Single-residue swaps in a minibinder against the protease Prp

The target is the ribosomal processing cysteine protease Prp from Bacillota.

Target sequence: MVNVTIFKKESCGESYISGFHFSGHAGFAESGKDIVCAGISALVLTTINSIETFTDEHFTCEVEEASGDVQFSLIDIPGEKARLLLDSLVLGVTGIQETYKQYITLNFREV

Starting minibinder sequence: MKLKFFFSIKDPEAAEKAIEFAKEAVDQFVELLKEQIEERGDDDDDEEELEELVEGFAEGAAEIIEQMAEKLNN

Folding the sequences together gives this model.
């Protein structure tokens, strides 16, 4: 089961995505699960790389290569570029989860 | 620091399907990004900067998919 946890914060009456946890698995082969996990991983990694490359955001990112586990956390309130990428990532993962419910658990947490 | 794809799949047929799924997922996500920009863009002149961001995202995604193909097709 691929697990995605979205962390939300509230500032000045507005909610924003402050980070996420993507939990894949390494070497644990169920064909449909591996396919979906790799696809979500591609979106997650590209999103983090894009935030790093194209924005001035401060964040922490911890990656465990053996398991494919990723923990991403913003330090500060995101600017427009990071908000677009993170909000869209959540929408995209939600859409994939609705189609592949047996492979993905999506949770939201307020922090 | 740029993150690289490191996920592995043992079954070659599943690996090929994973690369195809990732390509489709990225294509749909790029369209989603464009749609979100259109919903916002009428309020300021940042639309051009956001469009450049989407192009950069697409290029970065292509790099990740290439890494997937190299790692999963061995």
């Amino acid at each position: 089961m691929v697990n995605v946890t979205i962390f939300k914060k509230e500032s000045c009456g507005e909610s924003y995505i402050s980070g996420f946890h993507f939990s894949g698995h390494a070497g644990f082969a169920e064909s449909g699960k591996d396919i979906v996990c790799a696809g979500i991983s591609a979106l997650v990694l590209t999103t983090i790389n894009s935030i790093e490359t194209f924005t001035d955001e401060h964040f922490t990112c911890e990656v465990e290569e053996a398991s494919g586990d990723v923990q991403f956390s913003l330090i500060d309130i995101p600017g427009e570029k990071a908000r677009l990428l993170l909000d869209s990532l959540v929408l995209g993962v939600t859409g994939i989860q609705e189609t592949y419910k047996q492979y993905i658990t999506l949770n939201f947490r307020e922090v | 620091m740029k993150l690289k794809f490191f996920f592995s799949i043992k079954d070659p047929e599943a690996a090929e399907k994973a690369i195809e799924f990732a390509k489709e997922a990225v294509d749909q996500f790029v369209e989603l990004l464009k749609e979100q920009i259109e919903e916002r863009g009428d309020d300021d002149d940042d639309e051009e900067e956001l469009e450049e961001l989407v192009e950069g995202f697409a290029e970065g995604a292509a790099e990740i998919i290439e890494q997937m193909a190299e790692k999963l097709n061995n």

All structures here are computed, so every effect on binding is a prediction and not a measurement.

The first design makes the swap Gly60→Leu in the binder's second helix, where glycine only grazes target Thr46. Relative to the starting sequence, predicted affinity is raised. The leucine rests against target Asn49, Ser50 and Phe54, probably filling space that glycine, with no side chain, leaves empty. Leucine also favors a helical backbone more than glycine does, which may contribute. This design becomes the current lead.

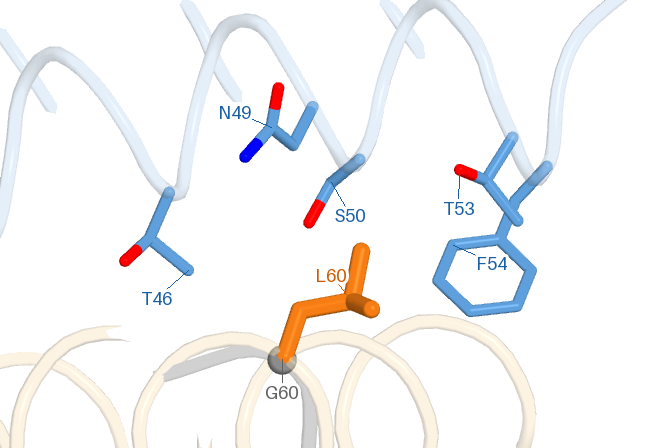
Gly60→Leu beside target Thr46, Asn49, Ser50, Thr53 and Phe54, with the old residue in gray, the new one in orange and target residues in blue. These views use one predicted model apiece and draw its polar contacts as dashes; the description keeps to bonds found in a majority of the models.

Ile9→Arg alters the binder's N-terminal loop, where isoleucine lies against target Asp34. The swap is expected to weaken binding greatly and is not kept. Although arginine could in principle pair with the aspartate, it finds no stable partner on the target. Binder Phe5, Phe7 and Leu33 also lose their contacts with target Ala38, Ala26 and Leu85, respectively. A plausible reading is that the compact, branched isoleucine helps seat the loop in a way that a long, charged side chain cannot.

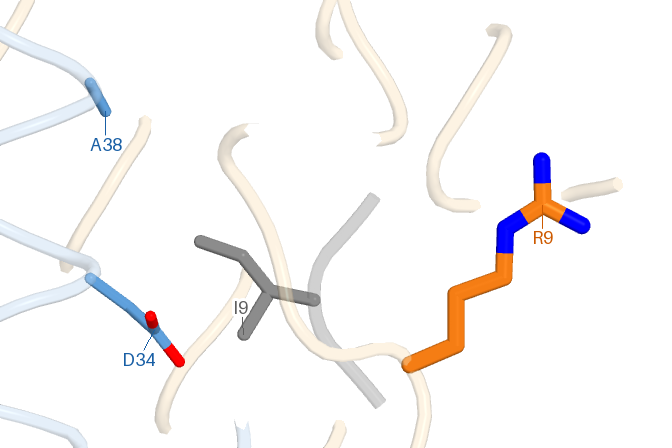
Ile9→Arg with target Asp34 and Ala38.

Phe21→Leu replaces a ring in the binder's first helix that touches target Ile35, Val36, Gly39 and Tyr100. Per the model, binding moves downward from the current lead, so Phe21 stays. Leucine retains Ile35, Gly39 and Tyr100 but no longer reaches Val36. Among other shifts, binder Phe57 loses target Thr47 and Leu85, while binder Ala25 gains target Leu43. The smaller side chain probably covers this largely nonpolar patch less completely.

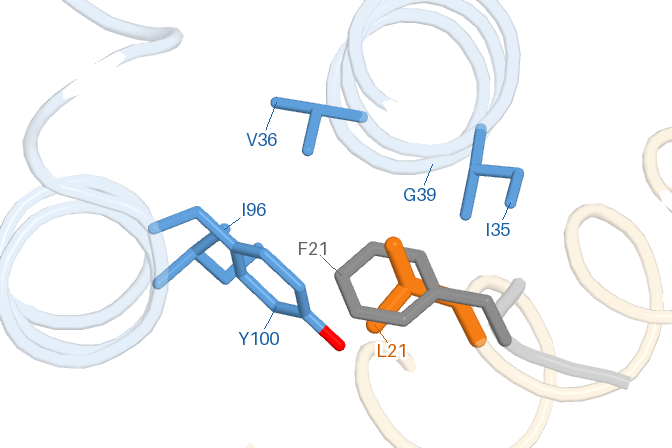
Phe21→Leu with target Ile35, Val36, Gly39, Ile96 and Tyr100.

Leu60→Tyr exchanges the binder leucine that sits against target Asn49, Ser50 and Phe54. In predicted binding, the advantage goes to the current lead, which keeps its leucine. Tyrosine still meets Asn49 and Phe54, gives up Ser50, and both touches and hydrogen-bonds to target Thr53. Binder Arg40 also gains a salt bridge to target Glu80. These added polar contacts are not enough, perhaps because a large, rigid ring fits this stretch of target helix less well than leucine.

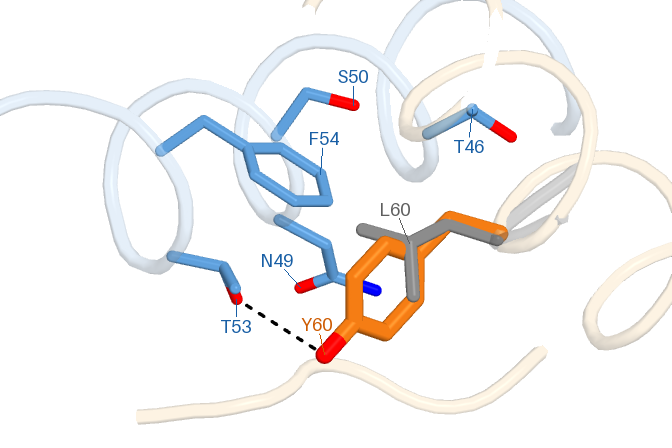
Leu60→Tyr with target Thr46, Asn49, Ser50, Thr53 and Phe54.

Consider Arg40→Met, in the binder's first helix, where arginine forms a salt bridge with target Asp87. Modeled affinity is neither appreciably raised nor lowered, and the current lead stands. Methionine cannot make the salt bridge and instead leans on target Glu80. The charge pair therefore seems to contribute little, as is common for salt bridges that compete with water.

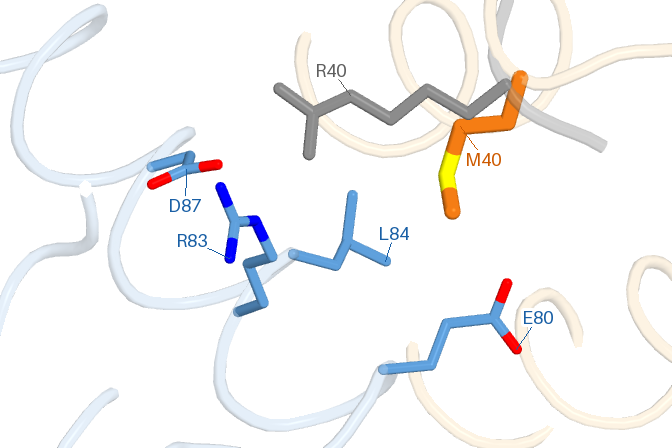
Arg40→Met with target Glu80, Arg83, Leu84 and Asp87.

Phe29→Asn puts a small polar residue in the binder's first helix, in place of a ring that contacts target Leu43, Ser88 and Leu89. The expectation is that binding stays about the same, and the swap is not adopted. Asparagine keeps Leu43 and Ser88, loses Leu89 and adds hydrogen bonding to Ser88. Other contacts rearrange, with binder Phe21 gaining target Ile96 and binder Leu32 losing target Ser88, for example. The new interactions may roughly repay the loss of the ring.

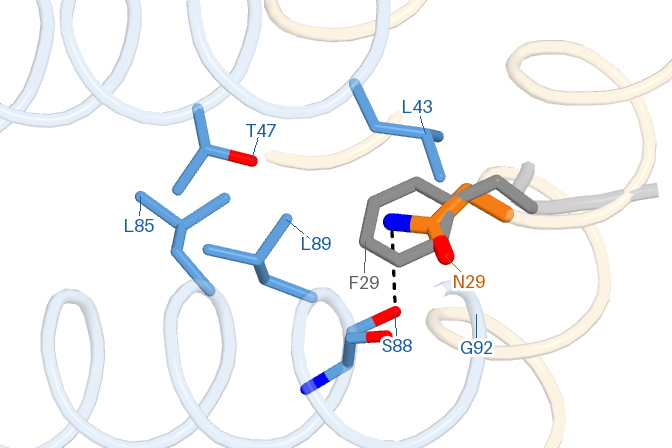
Phe29→Asn with target residues including Leu43, Ser88 and Leu89.

Phe57→Gln changes a residue of the binder's second helix that lies across target Thr46, Thr47 and Leu85. Computed binding falls relative to the current lead, and Phe57 is retained. Glutamine holds on to Leu85 alone, and several contacts shift in the binder's loop and first helix. The ring probably matters because its broad nonpolar surface spans neighboring target helices, which a flexible, polar side chain fails to do.

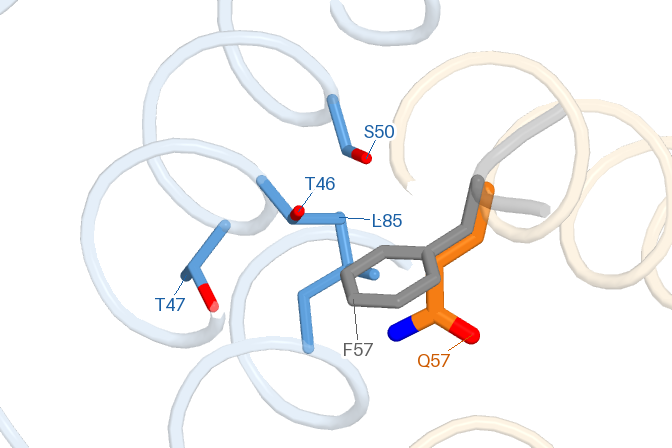
Phe57→Gln with target Thr46, Thr47, Ser50 and Leu85.

Glu55→Asp shortens an acidic side chain in the binder's second helix that has no persistent contact with the target. Against the current lead, the prediction is a tie, and Glu55 remains. Aspartate likewise stays clear of the target and carries the same charge, which likely explains the result. Binder Phe7 loses target His25 here, as it does with Phe21→Leu, Leu60→Tyr and Phe57→Gln, so that loss alone is unlikely to account for their weaker predicted binding.

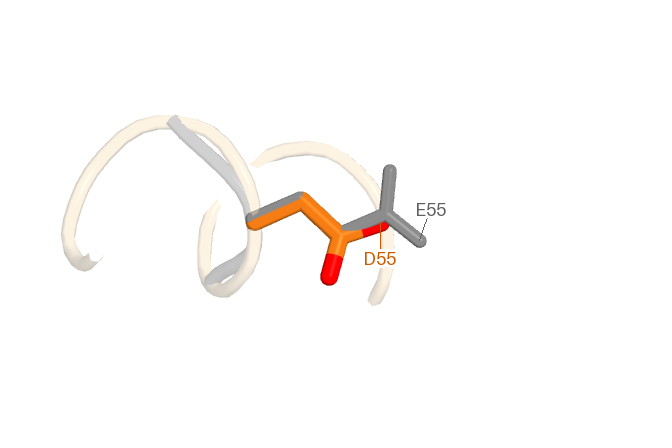
Glu55→Asp, with no target residue near enough to be drawn.

Consider next Val26→Leu, at a position in the binder's first helix where valine just brushes target Leu43. Predicted affinity is essentially level with that of the current lead, which is unchanged. The longer leucine reaches target Ala42, Leu43 and Thr46, but binder Ala61 loses its own contact with Thr46. The swap may thus redistribute packing between the binder's helices without adding much overall.

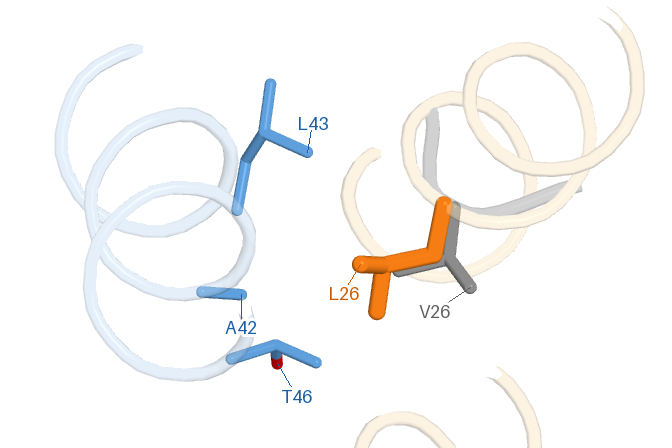
Val26→Leu with target Ala42, Leu43 and Thr46.

Leu60→Phe places a ring without a hydroxyl where the binder's leucine meets target Asn49, Ser50 and Phe54. This swap is predicted to weaken binding and is set aside. Phenylalanine keeps all of those partners and adds target Thr53, so the local contacts alone do not explain the drop. Because tyrosine also fares worse than leucine, the likelier cause is the shape or bulk of an aromatic ring, with or without a hydroxyl.

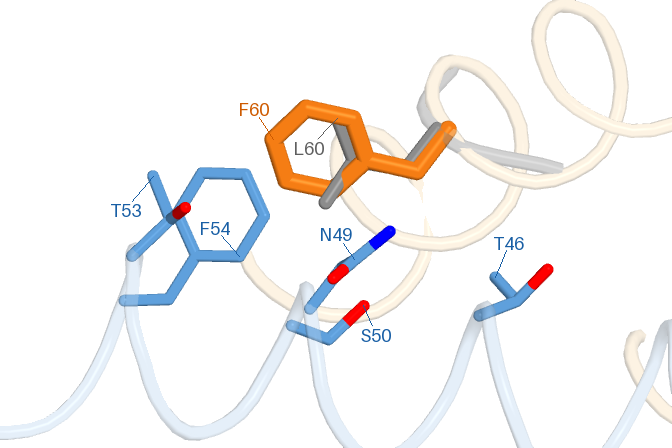
Leu60→Phe with target Thr46, Asn49, Ser50, Thr53 and Phe54.

Met1→Asn changes the binder's first residue, which makes a backbone hydrogen bond to target Glu52 and lies against target Phe59. According to the model, binding moves upward, and this design, carrying both Asn1 and Leu60, becomes the current lead. Asparagine preserves the hydrogen bond, loses Phe59 and gains no new partner, so the contacts leave the improvement unexplained. One possibility is that a small polar side chain is better suited to a chain end open to water.

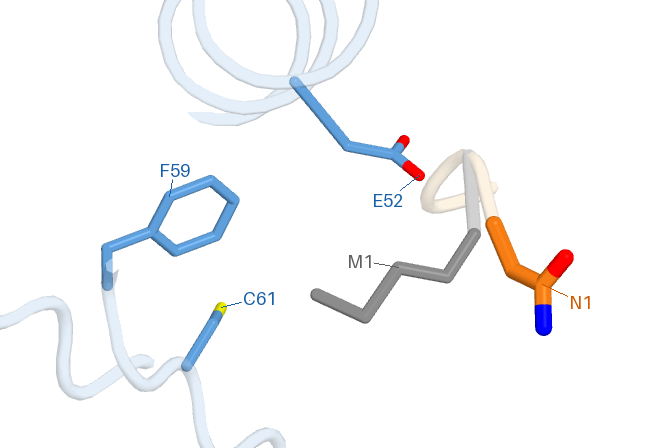
Met1→Asn with target Glu52, Phe59 and Cys61.

Ile64→Met lies in the binder's second helix, where isoleucine touches target Ala42. In modeled binding, neither the variant nor the current lead has a clear advantage, and Ile64 is kept. Methionine maintains Ala42 and extends to target Leu45, while binder Phe57 loses target Leu85 and binder Ala61 loses target Thr46. The extra reach is possibly offset by looser packing along the same helix.

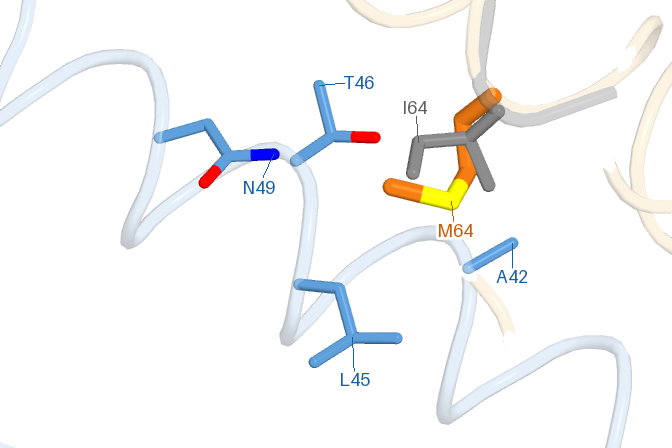
Ile64→Met with target Ala42, Leu45, Thr46 and Asn49.

Consider Glu49→His, near the start of the binder's second helix, where glutamate rests against target Lys81. Computed affinity is neither noticeably higher nor lower than that of the current lead, so the swap is not carried forward. Histidine stays against Lys81 and adds a hydrogen bond to target Glu80. That bond may be worth little at the rim of the interface, or may just compensate for removing a negative charge near the lysine.

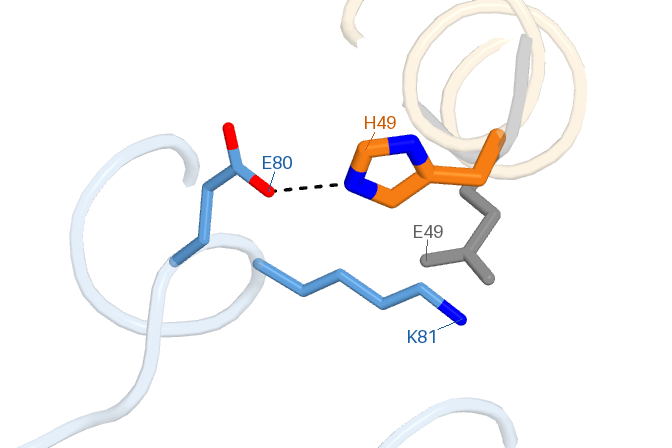
Glu49→His with target Glu80 and Lys81.

Arg40→Lys keeps a positive charge in the binder's first helix, where the arginine of the current lead lies against target Leu84. Binding is expected to be about unchanged, and arginine stays. Lysine trades the Leu84 contact for a salt bridge with target Glu80. Taken with the methionine result, this suggests that the position accepts various long side chains and depends on no particular charge pair.

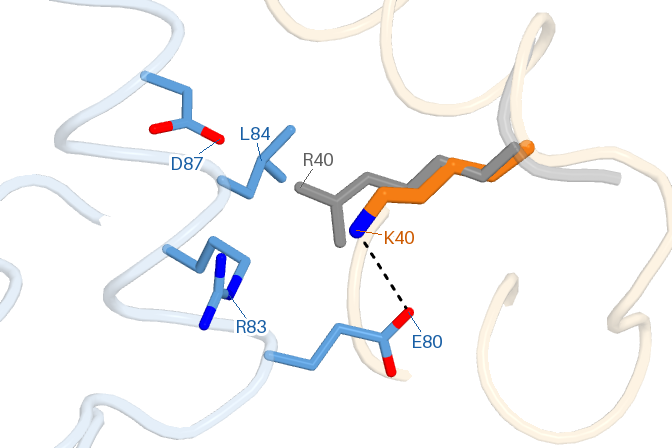
Arg40→Lys with target Glu80, Arg83, Leu84 and Asp87.

Leu33→Met alters a residue of the binder's first helix that nestles against target Leu84, Leu85 and Ser88. Per the model, binding moves neither up nor down to any clear degree, and the current lead holds. Methionine keeps the leucines but not Ser88. Elsewhere, binder Phe21 and Gln36 gain contacts while binder Leu32 and Phe57 lose some. Either nonpolar side chain appears able to cover the target's leucines.

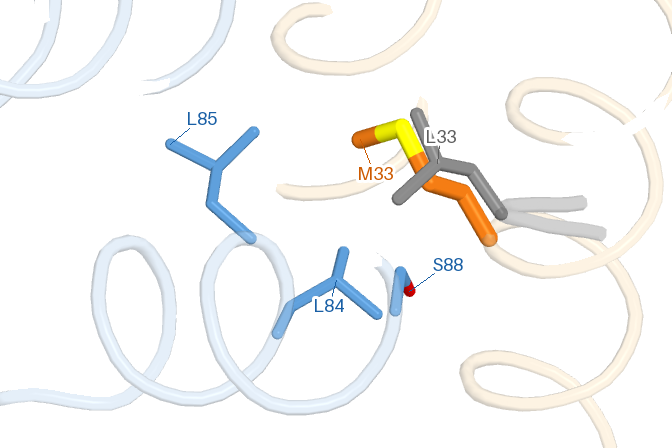
Leu33→Met with target Leu84, Leu85 and Ser88.

Glu49→Asp shortens the binder glutamate that contacts target Lys81 while preserving its charge. The predicted comparison with the current lead is a draw, and Glu49 is retained. Aspartate only skims Lys81, and binder Asn1 loses its backbone hydrogen bond to target Glu52. Neither interaction therefore seems decisive.

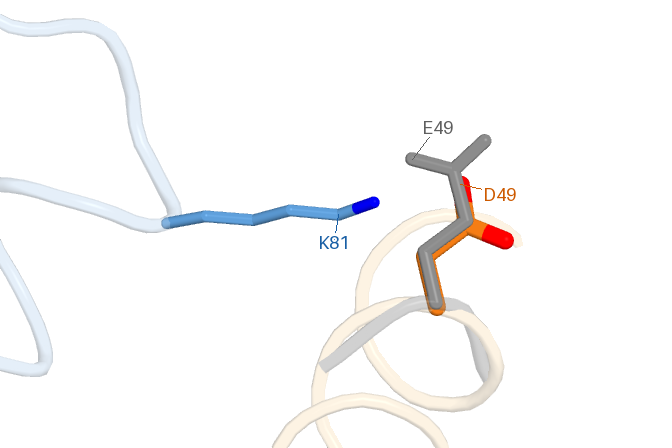
Glu49→Asp with target Lys81.

The best design overall carries Gly60→Leu and Met1→Asn. It is predicted to bind better than the starting minibinder, and its interface is modeled with confidence.

Final sequence: NKLKFFFSIKDPEAAEKAIEFAKEAVDQFVELLKEQIEERGDDDDDEEELEELVEGFAELAAEIIEQMAEKLNN

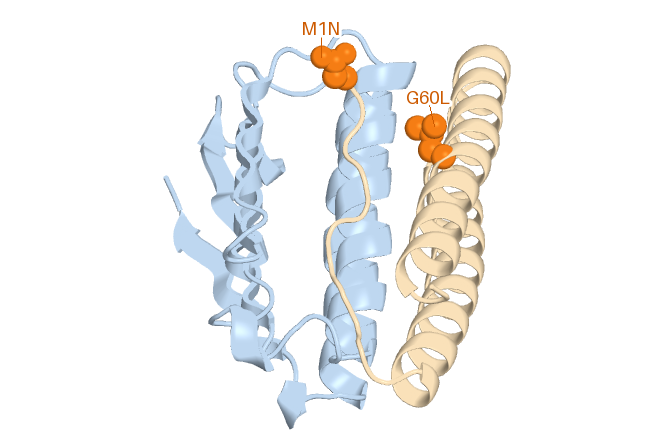
The final complex, with the target in pale blue, the binder in pale orange and the side chains from Met1→Asn and Gly60→Leu as orange spheres.

The predictions favor a binder that lays nonpolar side chains along the helices of Prp while its N-terminal loop, through Leu3, Phe5, Phe6 and Phe7, covers the adjoining surface. Binder position 21 does better with phenylalanine than leucine against target Ile35, Val36 and Tyr100, and position 57 does better with phenylalanine than glutamine across target Thr46, Thr47 and Leu85. Position 60, facing target Asn49, Ser50 and Phe54, favors a medium-sized aliphatic side chain, with leucine ahead of glycine, phenylalanine and tyrosine. In the loop, isoleucine is strongly preferred to arginine at position 9, and asparagine is preferred to methionine at position 1 for reasons that remain unclear.

Binder positions 26, 29, 33 and 64 tolerate the alternatives tried without a predicted gain, as do the charged positions 40, 49 and 55, so an extra contact, hydrogen bond or salt bridge is not in itself a sign of improvement. What the predictions argue against is shrinking Phe21, making position 57 polar, placing an aromatic ring at position 60 and, most of all, putting arginine at position 9.